# Mutating an antibody against a Bacteroidota VWA domain-containing protein

Our target is a VWA domain-containing protein from Bacteroidota: MRIILLLADTQGWLNEMGSQVIHSIQTAAKKLFSNKTYRLSVTAFAHIIERHYYKTLRHPGTGKFDVSLSEILQLIKDAATIDPQPMKGSVYFKRSLALSTAIGINKNGESSHTLTVISDEAGNIITAYPE

Our starting antibody Fv, numbered sequentially along each chain: VH: QVQLQESGPGLVAPSQSLSITCTVSGFSLTRYSVNWVRQPPGKGLEWLGMISIDGETSYNSALKSRLSISKDNSKSQVFLKMNSLHTDDTARYYCARLAAAERDYWGQGTTVTVSS VL: DIVLTQSPASLSASVGETVTITCRASGNDDEFIAWYQQKQGKSPQLLVYYTDMLADGVPSRFSGSGSGTQYSLKINSLQPDDFGSYYCQHLFDPFTFGGGTKLEIK

Every structure and binding effect here is computed, and none is measured.

## Step 1: Heavy S33R

We begin in CDR-H1, where heavy S33 hydrogen bonds to target E121 through both backbone and side chain. The S33R variant shows far poorer predicted binding.

It has no reliable pose to inspect. Arginine complements glutamate in charge, but I suspect it fits poorly where a small hydroxyl sat. The starting design remains our baseline, the best so far.

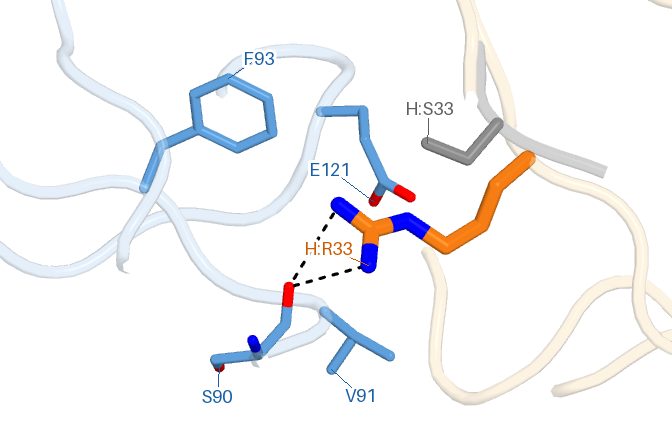
Heavy S33R near target S90, V91, F93 and E121, with the old side chain gray, the new one orange and the target's residues blue. Here and below, any dashes link polar atoms that lie close in one sampled model; some don't hold up in repeat predictions, and the text doesn't count them.

## Step 2: Light F92E

Light F92, in CDR-L3, rests against target loop residues M87 and S90. My guess from the model is that F92E weakens binding severely.

The complex becomes uncertain. A carboxylate is probably a poor substitute for a ring beside methionine, so we keep F92.

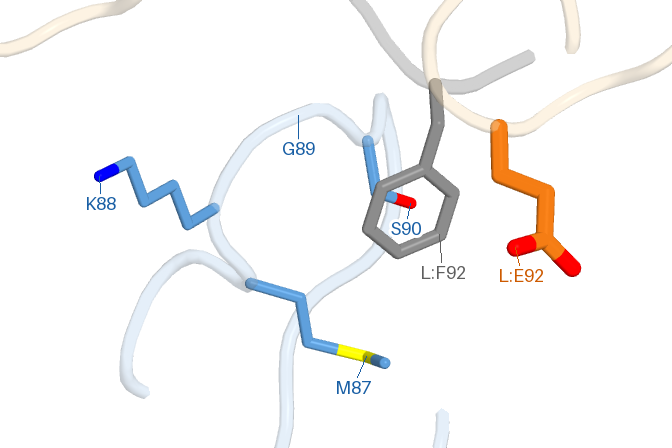
Light F92E beside target M87, K88, G89 and S90.

## Step 3: Light D93N

Next door, light D93 lies against target G89, and their backbones share a hydrogen bond. We evaluate D93N, which is predicted to help binding.

Asparagine makes the same contacts, so they don't explain the gain. Perhaps a neutral amide is easier to shield from water than a charge. N93 joins the baseline.

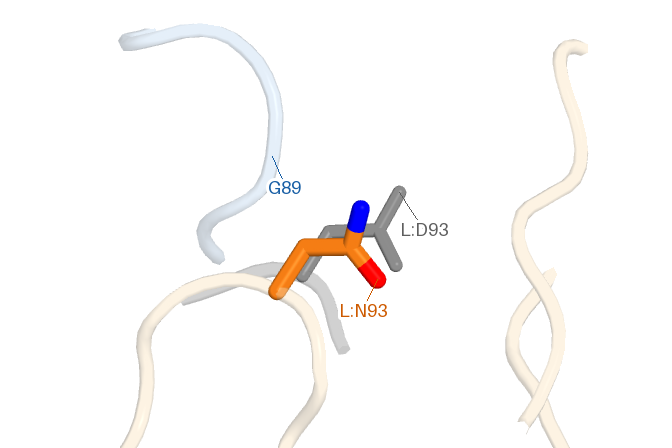
Light D93N beside target G89.

## Step 4: Heavy Y32R, light F32L and light Y50F

Heavy Y32 leans on target E121 and A122. Light F32 meets target M87, Y92 and I118, while light Y50 covers target H47, I126 and T127. The combined variant shows much poorer predicted binding.

No trustworthy pose emerges. Losing aromatic surface could be costly, but we can't single out a mutation. We keep none.

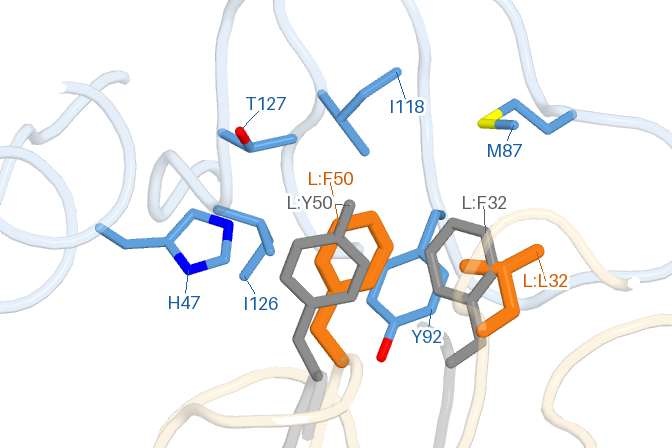
Light Y50F and F32L among target H47, M87, Y92, I118, I126 and T127.

## Step 5: Heavy L98K

Heavy L98, in CDR-H3, only grazes target V91. My computed guess is that L98K weakens binding sharply.

The model cannot place this variant with confidence, and so slight a contact hardly explains that. Leucine may support the antibody's own loop packing, which a charge would disturb. L98 stays.

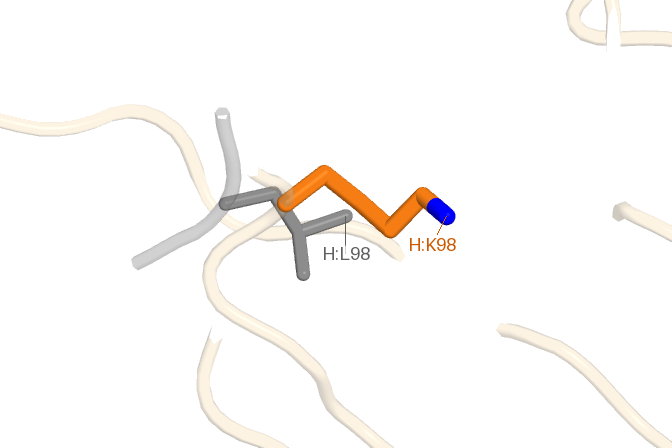
Heavy L98K, with no target residue close enough to draw.

## Step 6: Heavy Y32H, light Y49W and light L91N

Heavy Y32 sits against target E121 and A122. Light Y49, in the framework, brushes target I126, and light L91 brushes target S90 and Y92. We evaluate the trio, which hurts predicted binding badly.

The pose is unresolved. The smaller histidine, bulkier tryptophan or polar asparagine could each be responsible, and we drop them all.

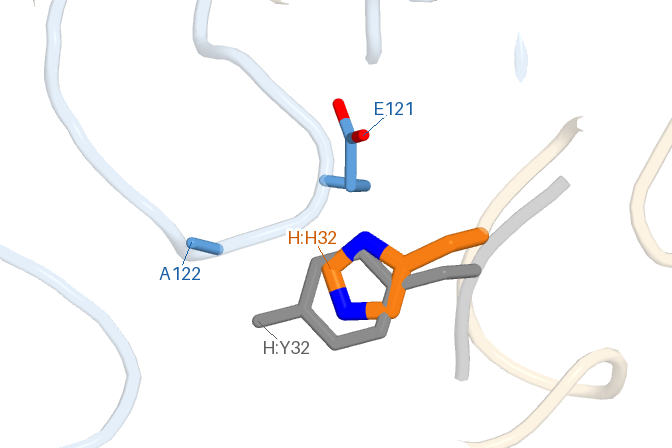
Heavy Y32H beside target E121 and A122.

## Step 7: Heavy S33T, heavy L98I and light N93Y

Here heavy S33 bonds to target E121, heavy L98 skims target V91, and light N93 pairs with the backbone of target G89. This variant shows far poorer predicted binding.

We get no dependable structure. Threonine and isoleucine branch close to the backbone, and tyrosine adds bulk, so crowding is plausible. The baseline stands.

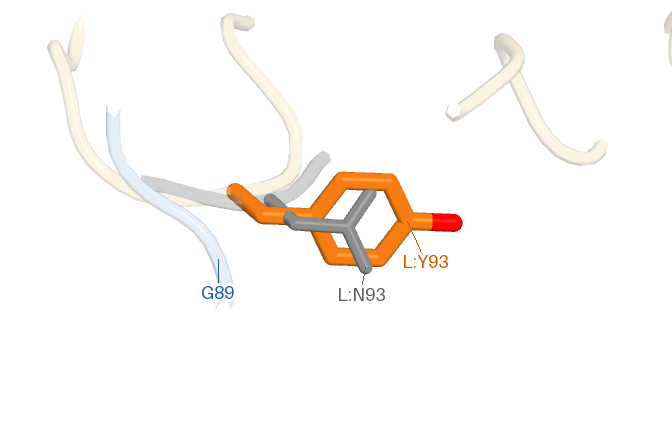
Light N93Y beside target G89.

## Step 8: Light F32G, Y49F and F92V

Light F32 contacts target M87, Y92 and I118, light Y49 grazes target I126, and light F92 contacts target M87 and S90. My guess, going by the prediction, is that these mutations greatly weaken binding.

With no convincing pose, I can only infer that removing both rings around target M87 strips away useful packing. We discard the set.

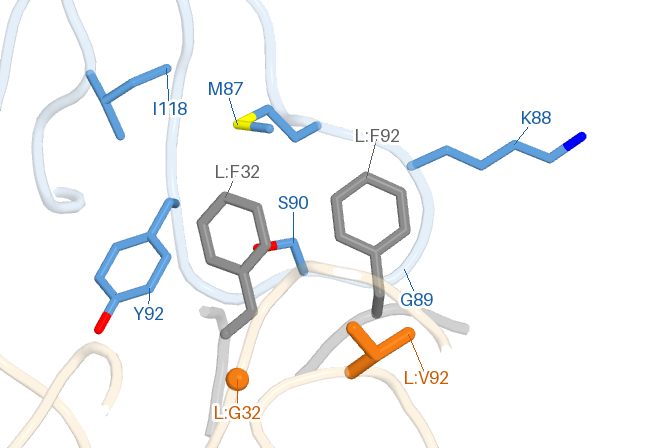
Light F92V and F32G near target M87, K88, G89, S90, Y92 and I118.

## Step 9: Heavy R31K, light L91S and light F92Y

Heavy R31 lightly touches target T37 and E121, as light L91 does target S90 and Y92. Light F92 rests on target M87 and S90. We evaluate the combination, which neither clearly helps nor hurts predicted binding.

Heavy K31 still grazes target E121, light S91 hydrogen bonds to target Y92, and light Y92 preserves the ring's packing. Meanwhile, light F95 loses its packing on target G89. Gains and losses may cancel, and the baseline is unchanged.

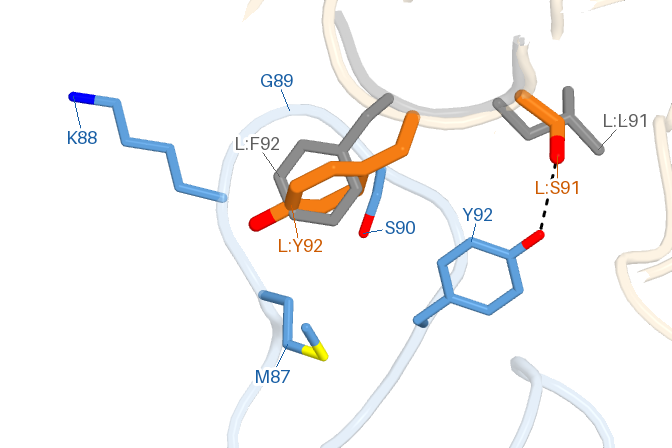
Light F92Y and L91S near target M87, K88, G89, S90 and Y92.

## Step 10: Heavy S33R, light F32I and light F95L

Heavy S33 bonds to target E121, light F32 meets target M87, Y92 and I118, and light F95 lies along target G89, S90 and V91. The variant shows poorer predicted binding.

This time heavy R33 forms a salt bridge with target E121 and bonds to the backbone of target S90 and V91. Heavy A100 gains contacts too. But light I32 retains only target Y92, and light L95 scarcely reaches target V91. Heavy A101 also loses its bond to target D120, and light E31 its salt bridge to target R51. The losses seem to outweigh the gains, so we keep the baseline.

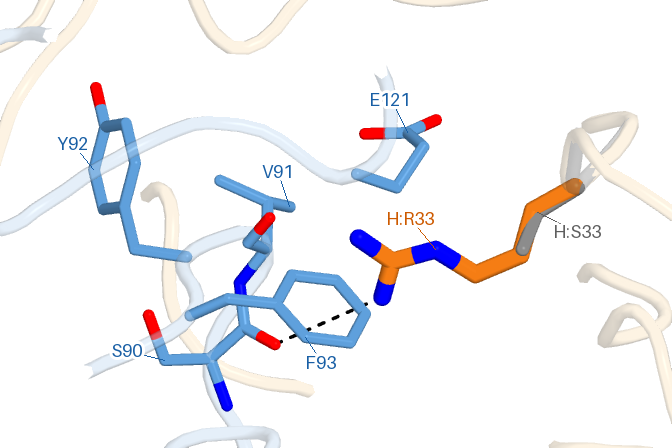
Heavy S33R near target S90, V91, Y92, F93 and E121, with the old binder laid onto the new pose.

## Step 11: Heavy S58Y, heavy A101G and light E31D

Heavy S58, in CDR-H2, has no steady target contact. Heavy A101 presses on target D120 and bonds to it through its backbone, while light E31 forms a salt bridge with target R51. My guess from the model is that these mutations strengthen binding.

Heavy Y58 now reaches target G89, packing against it and bonding to its backbone. Heavy G101 keeps the backbone bond, and light D31 keeps the salt bridge. Elsewhere, light F92 gains target Y92, while heavy E102 comes off target N124. Tyrosine's reach is an appealing explanation, though we haven't isolated it. All three enter the baseline.

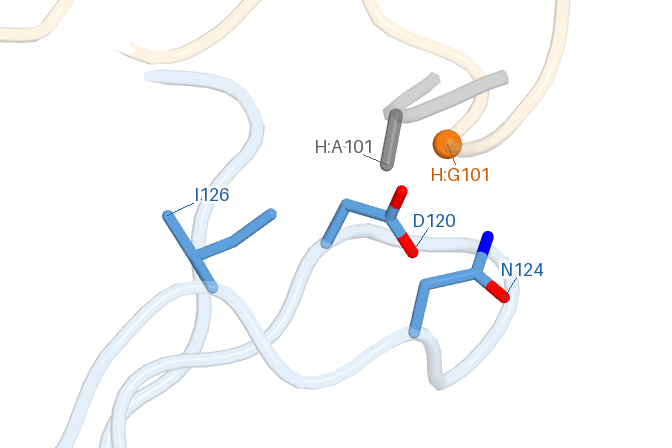
Heavy A101G near target D120, N124 and I126.

## Step 12: Heavy A100P, light L91T and light F95H

Heavy A100 skims target D120, A122 and N124. Light L91 rests on target Y92, and light F95 on target G89, S90 and V91. We evaluate these together, and they help predicted binding.

Light T91 adds a hydrogen bond to target Y92 while still packing there. Light H95 trades broad packing for a bond to the backbone of target G89. Heavy P100 grazes target V91, Y92 and D120, and heavy M50 gains contact with target S90. Polar groups may suit this loop, and proline may stiffen CDR-H3. We carry all three forward.

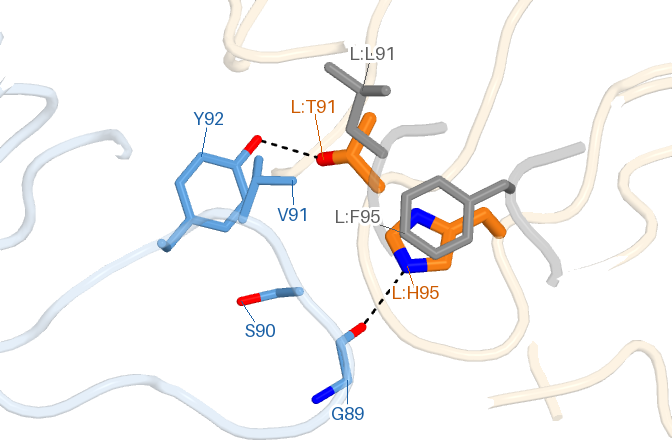
Light F95H and L91T beside target G89, S90, V91 and Y92.

## Step 13: Heavy S33D

We return to heavy S33 and its hydrogen bonds to target E121. The S33D variant shows much poorer predicted binding.

Its placement is uncertain, but repulsion between carboxylates is a likely problem. Since arginine alone also fares badly, this site seems to prefer something small and neutral. We keep serine.

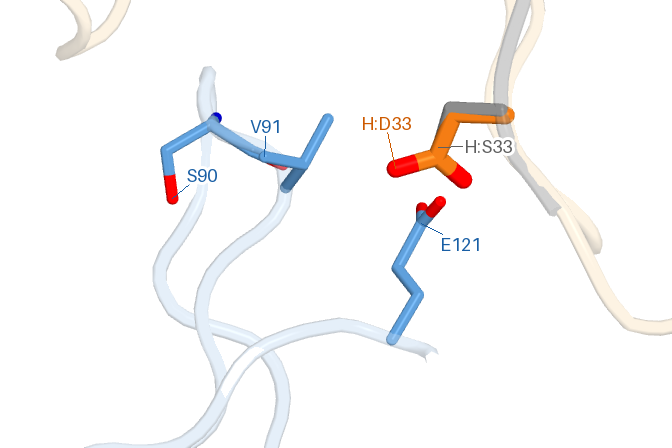
Heavy S33D near target S90, V91 and E121, with the variant laid onto the earlier design's pose.

## Step 14: Heavy A99H, light F32D and light Y50V

Heavy A99 just reaches target D120. Light F32 now rests on target Y92, and light Y50 spans target H47, R51, I126 and T127. My computed guess is that this set weakens binding greatly.

Heavy H99 only brushes target V91, Y92 and D120. Light D32 merely grazes target R51, and light V50 keeps just target H47 and I126. Light D31 loses its salt bridge, and light T91 its hold on target Y92. The rings may have supported their neighbors' contacts as well as their own. We keep the baseline.

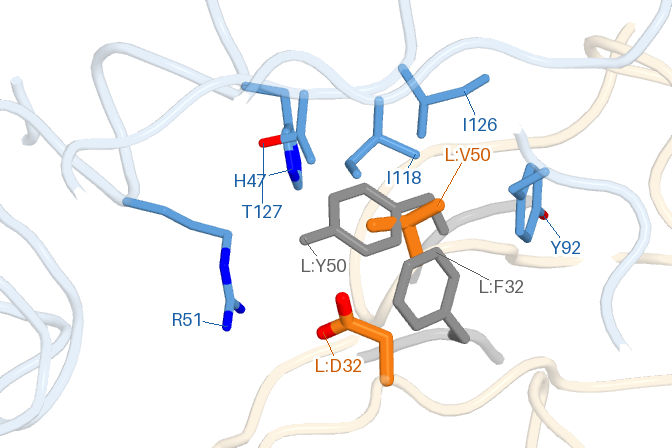
Light Y50V and F32D among target H47, R51, Y92, I118, I126 and T127.

## Step 15: Heavy T30Y

Heavy T30, in CDR-H1, makes no lasting contact with the target. We evaluate T30Y, which leaves predicted binding about the same.

Tyrosine finds no steady partner either, although heavy E102 gains a hydrogen bond to target N124. This position probably lies outside the working interface, and T30 stays.

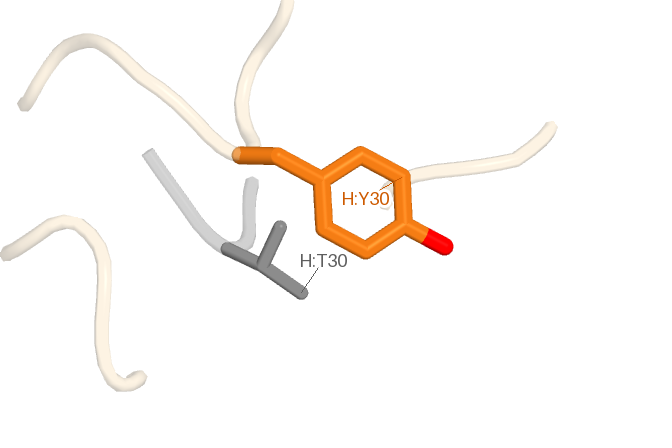
Heavy T30Y, with no target residue close enough to draw.

## Step 16: Heavy A99S

Heavy A99, in CDR-H3, has only a glancing contact with target D120. The A99S variant shows better predicted binding.

Serine hydrogen bonds to target D120 and to the backbone of target E121, and it packs against E121 too. A slightly larger side chain seems to engage this loop more closely. S99 joins the baseline.

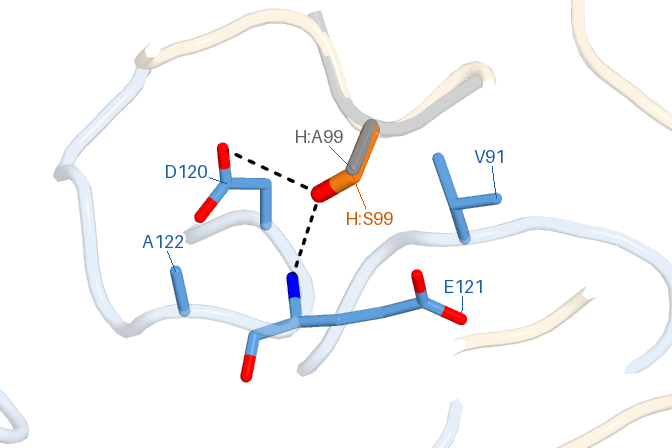
Heavy A99S near target V91, D120, E121 and A122.

## Step 17: Heavy S99V

Now we take heavy S99, with its bonds to target D120 and E121, and try valine. My guess from the model is that S99V leaves binding roughly unchanged.

Valine gives up those bonds and packs on target D120. Heavy P100 gains packing on target V91, heavy G101 a backbone bond to target N124, and heavy E102 packing on target A122. Close fit can apparently stand in for the hydroxyl. We retain serine.

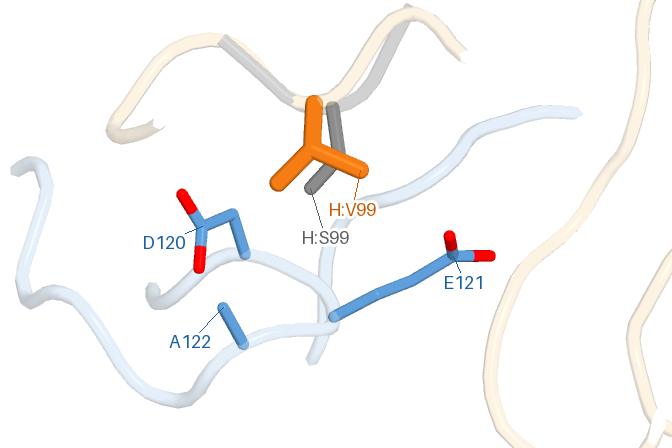
Heavy S99V near target D120, E121 and A122, with the old binder laid onto the new pose.

## What this target wants

Our best design comes from step 16, with a confidently modelled interface and far better predicted binding than the start. It carries heavy S58Y, A99S, A100P and A101G, and light E31D, L91T, D93N and F95H.

Its sequence is: VH: QVQLQESGPGLVAPSQSLSITCTVSGFSLTRYSVNWVRQPPGKGLEWLGMISIDGETYYNSALKSRLSISKDNSKSQVFLKMNSLHTDDTARYYCARLSPGERDYWGQGTTVTVSS VL: DIVLTQSPASLSASVGETVTITCRASGNDDDFIAWYQQKQGKSPQLLVYYTDMLADGVPSRFSGSGSGTQYSLKINSLQPDDFGSYYCQHTFNPHTFGGGTKLEIK

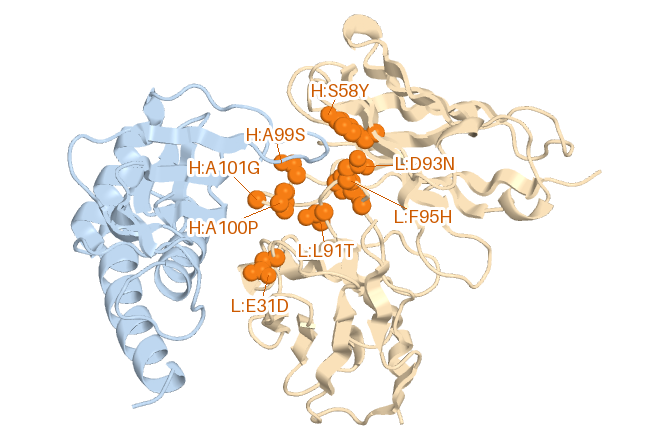
The final complex, with the target pale blue, the binder pale orange and side chains that differ from the start as orange spheres.

At the target's acidic D120–A122 loop, the predictions favor compact, uncharged residues: serine at heavy 33, and serine or valine at heavy 99. Heavy P100 and G101 sit alongside, and heavy Y32 supplies a ring.

Along the target's M87–Y92 loop, they favor an aromatic at light 92 and neutral hydrogen bonding partners. Heavy Y58, light N93 and light H95 converge on target G89, while light T91 engages target Y92. Of these polar residues, only N93 is tested alone.

The favored designs also keep light F32 against target Y92 and I118, and light Y50 across target H47, I126 and T127. Light M53 lies on the target's helix, and an acid at light 31 pairs with target R51.

Finally, the predictions argue against either charge at heavy 33, lysine at heavy 98 and glutamate at light 92. They also discourage giving up the rings at heavy 32, light 32 and light 50, though that evidence comes only from combined mutations.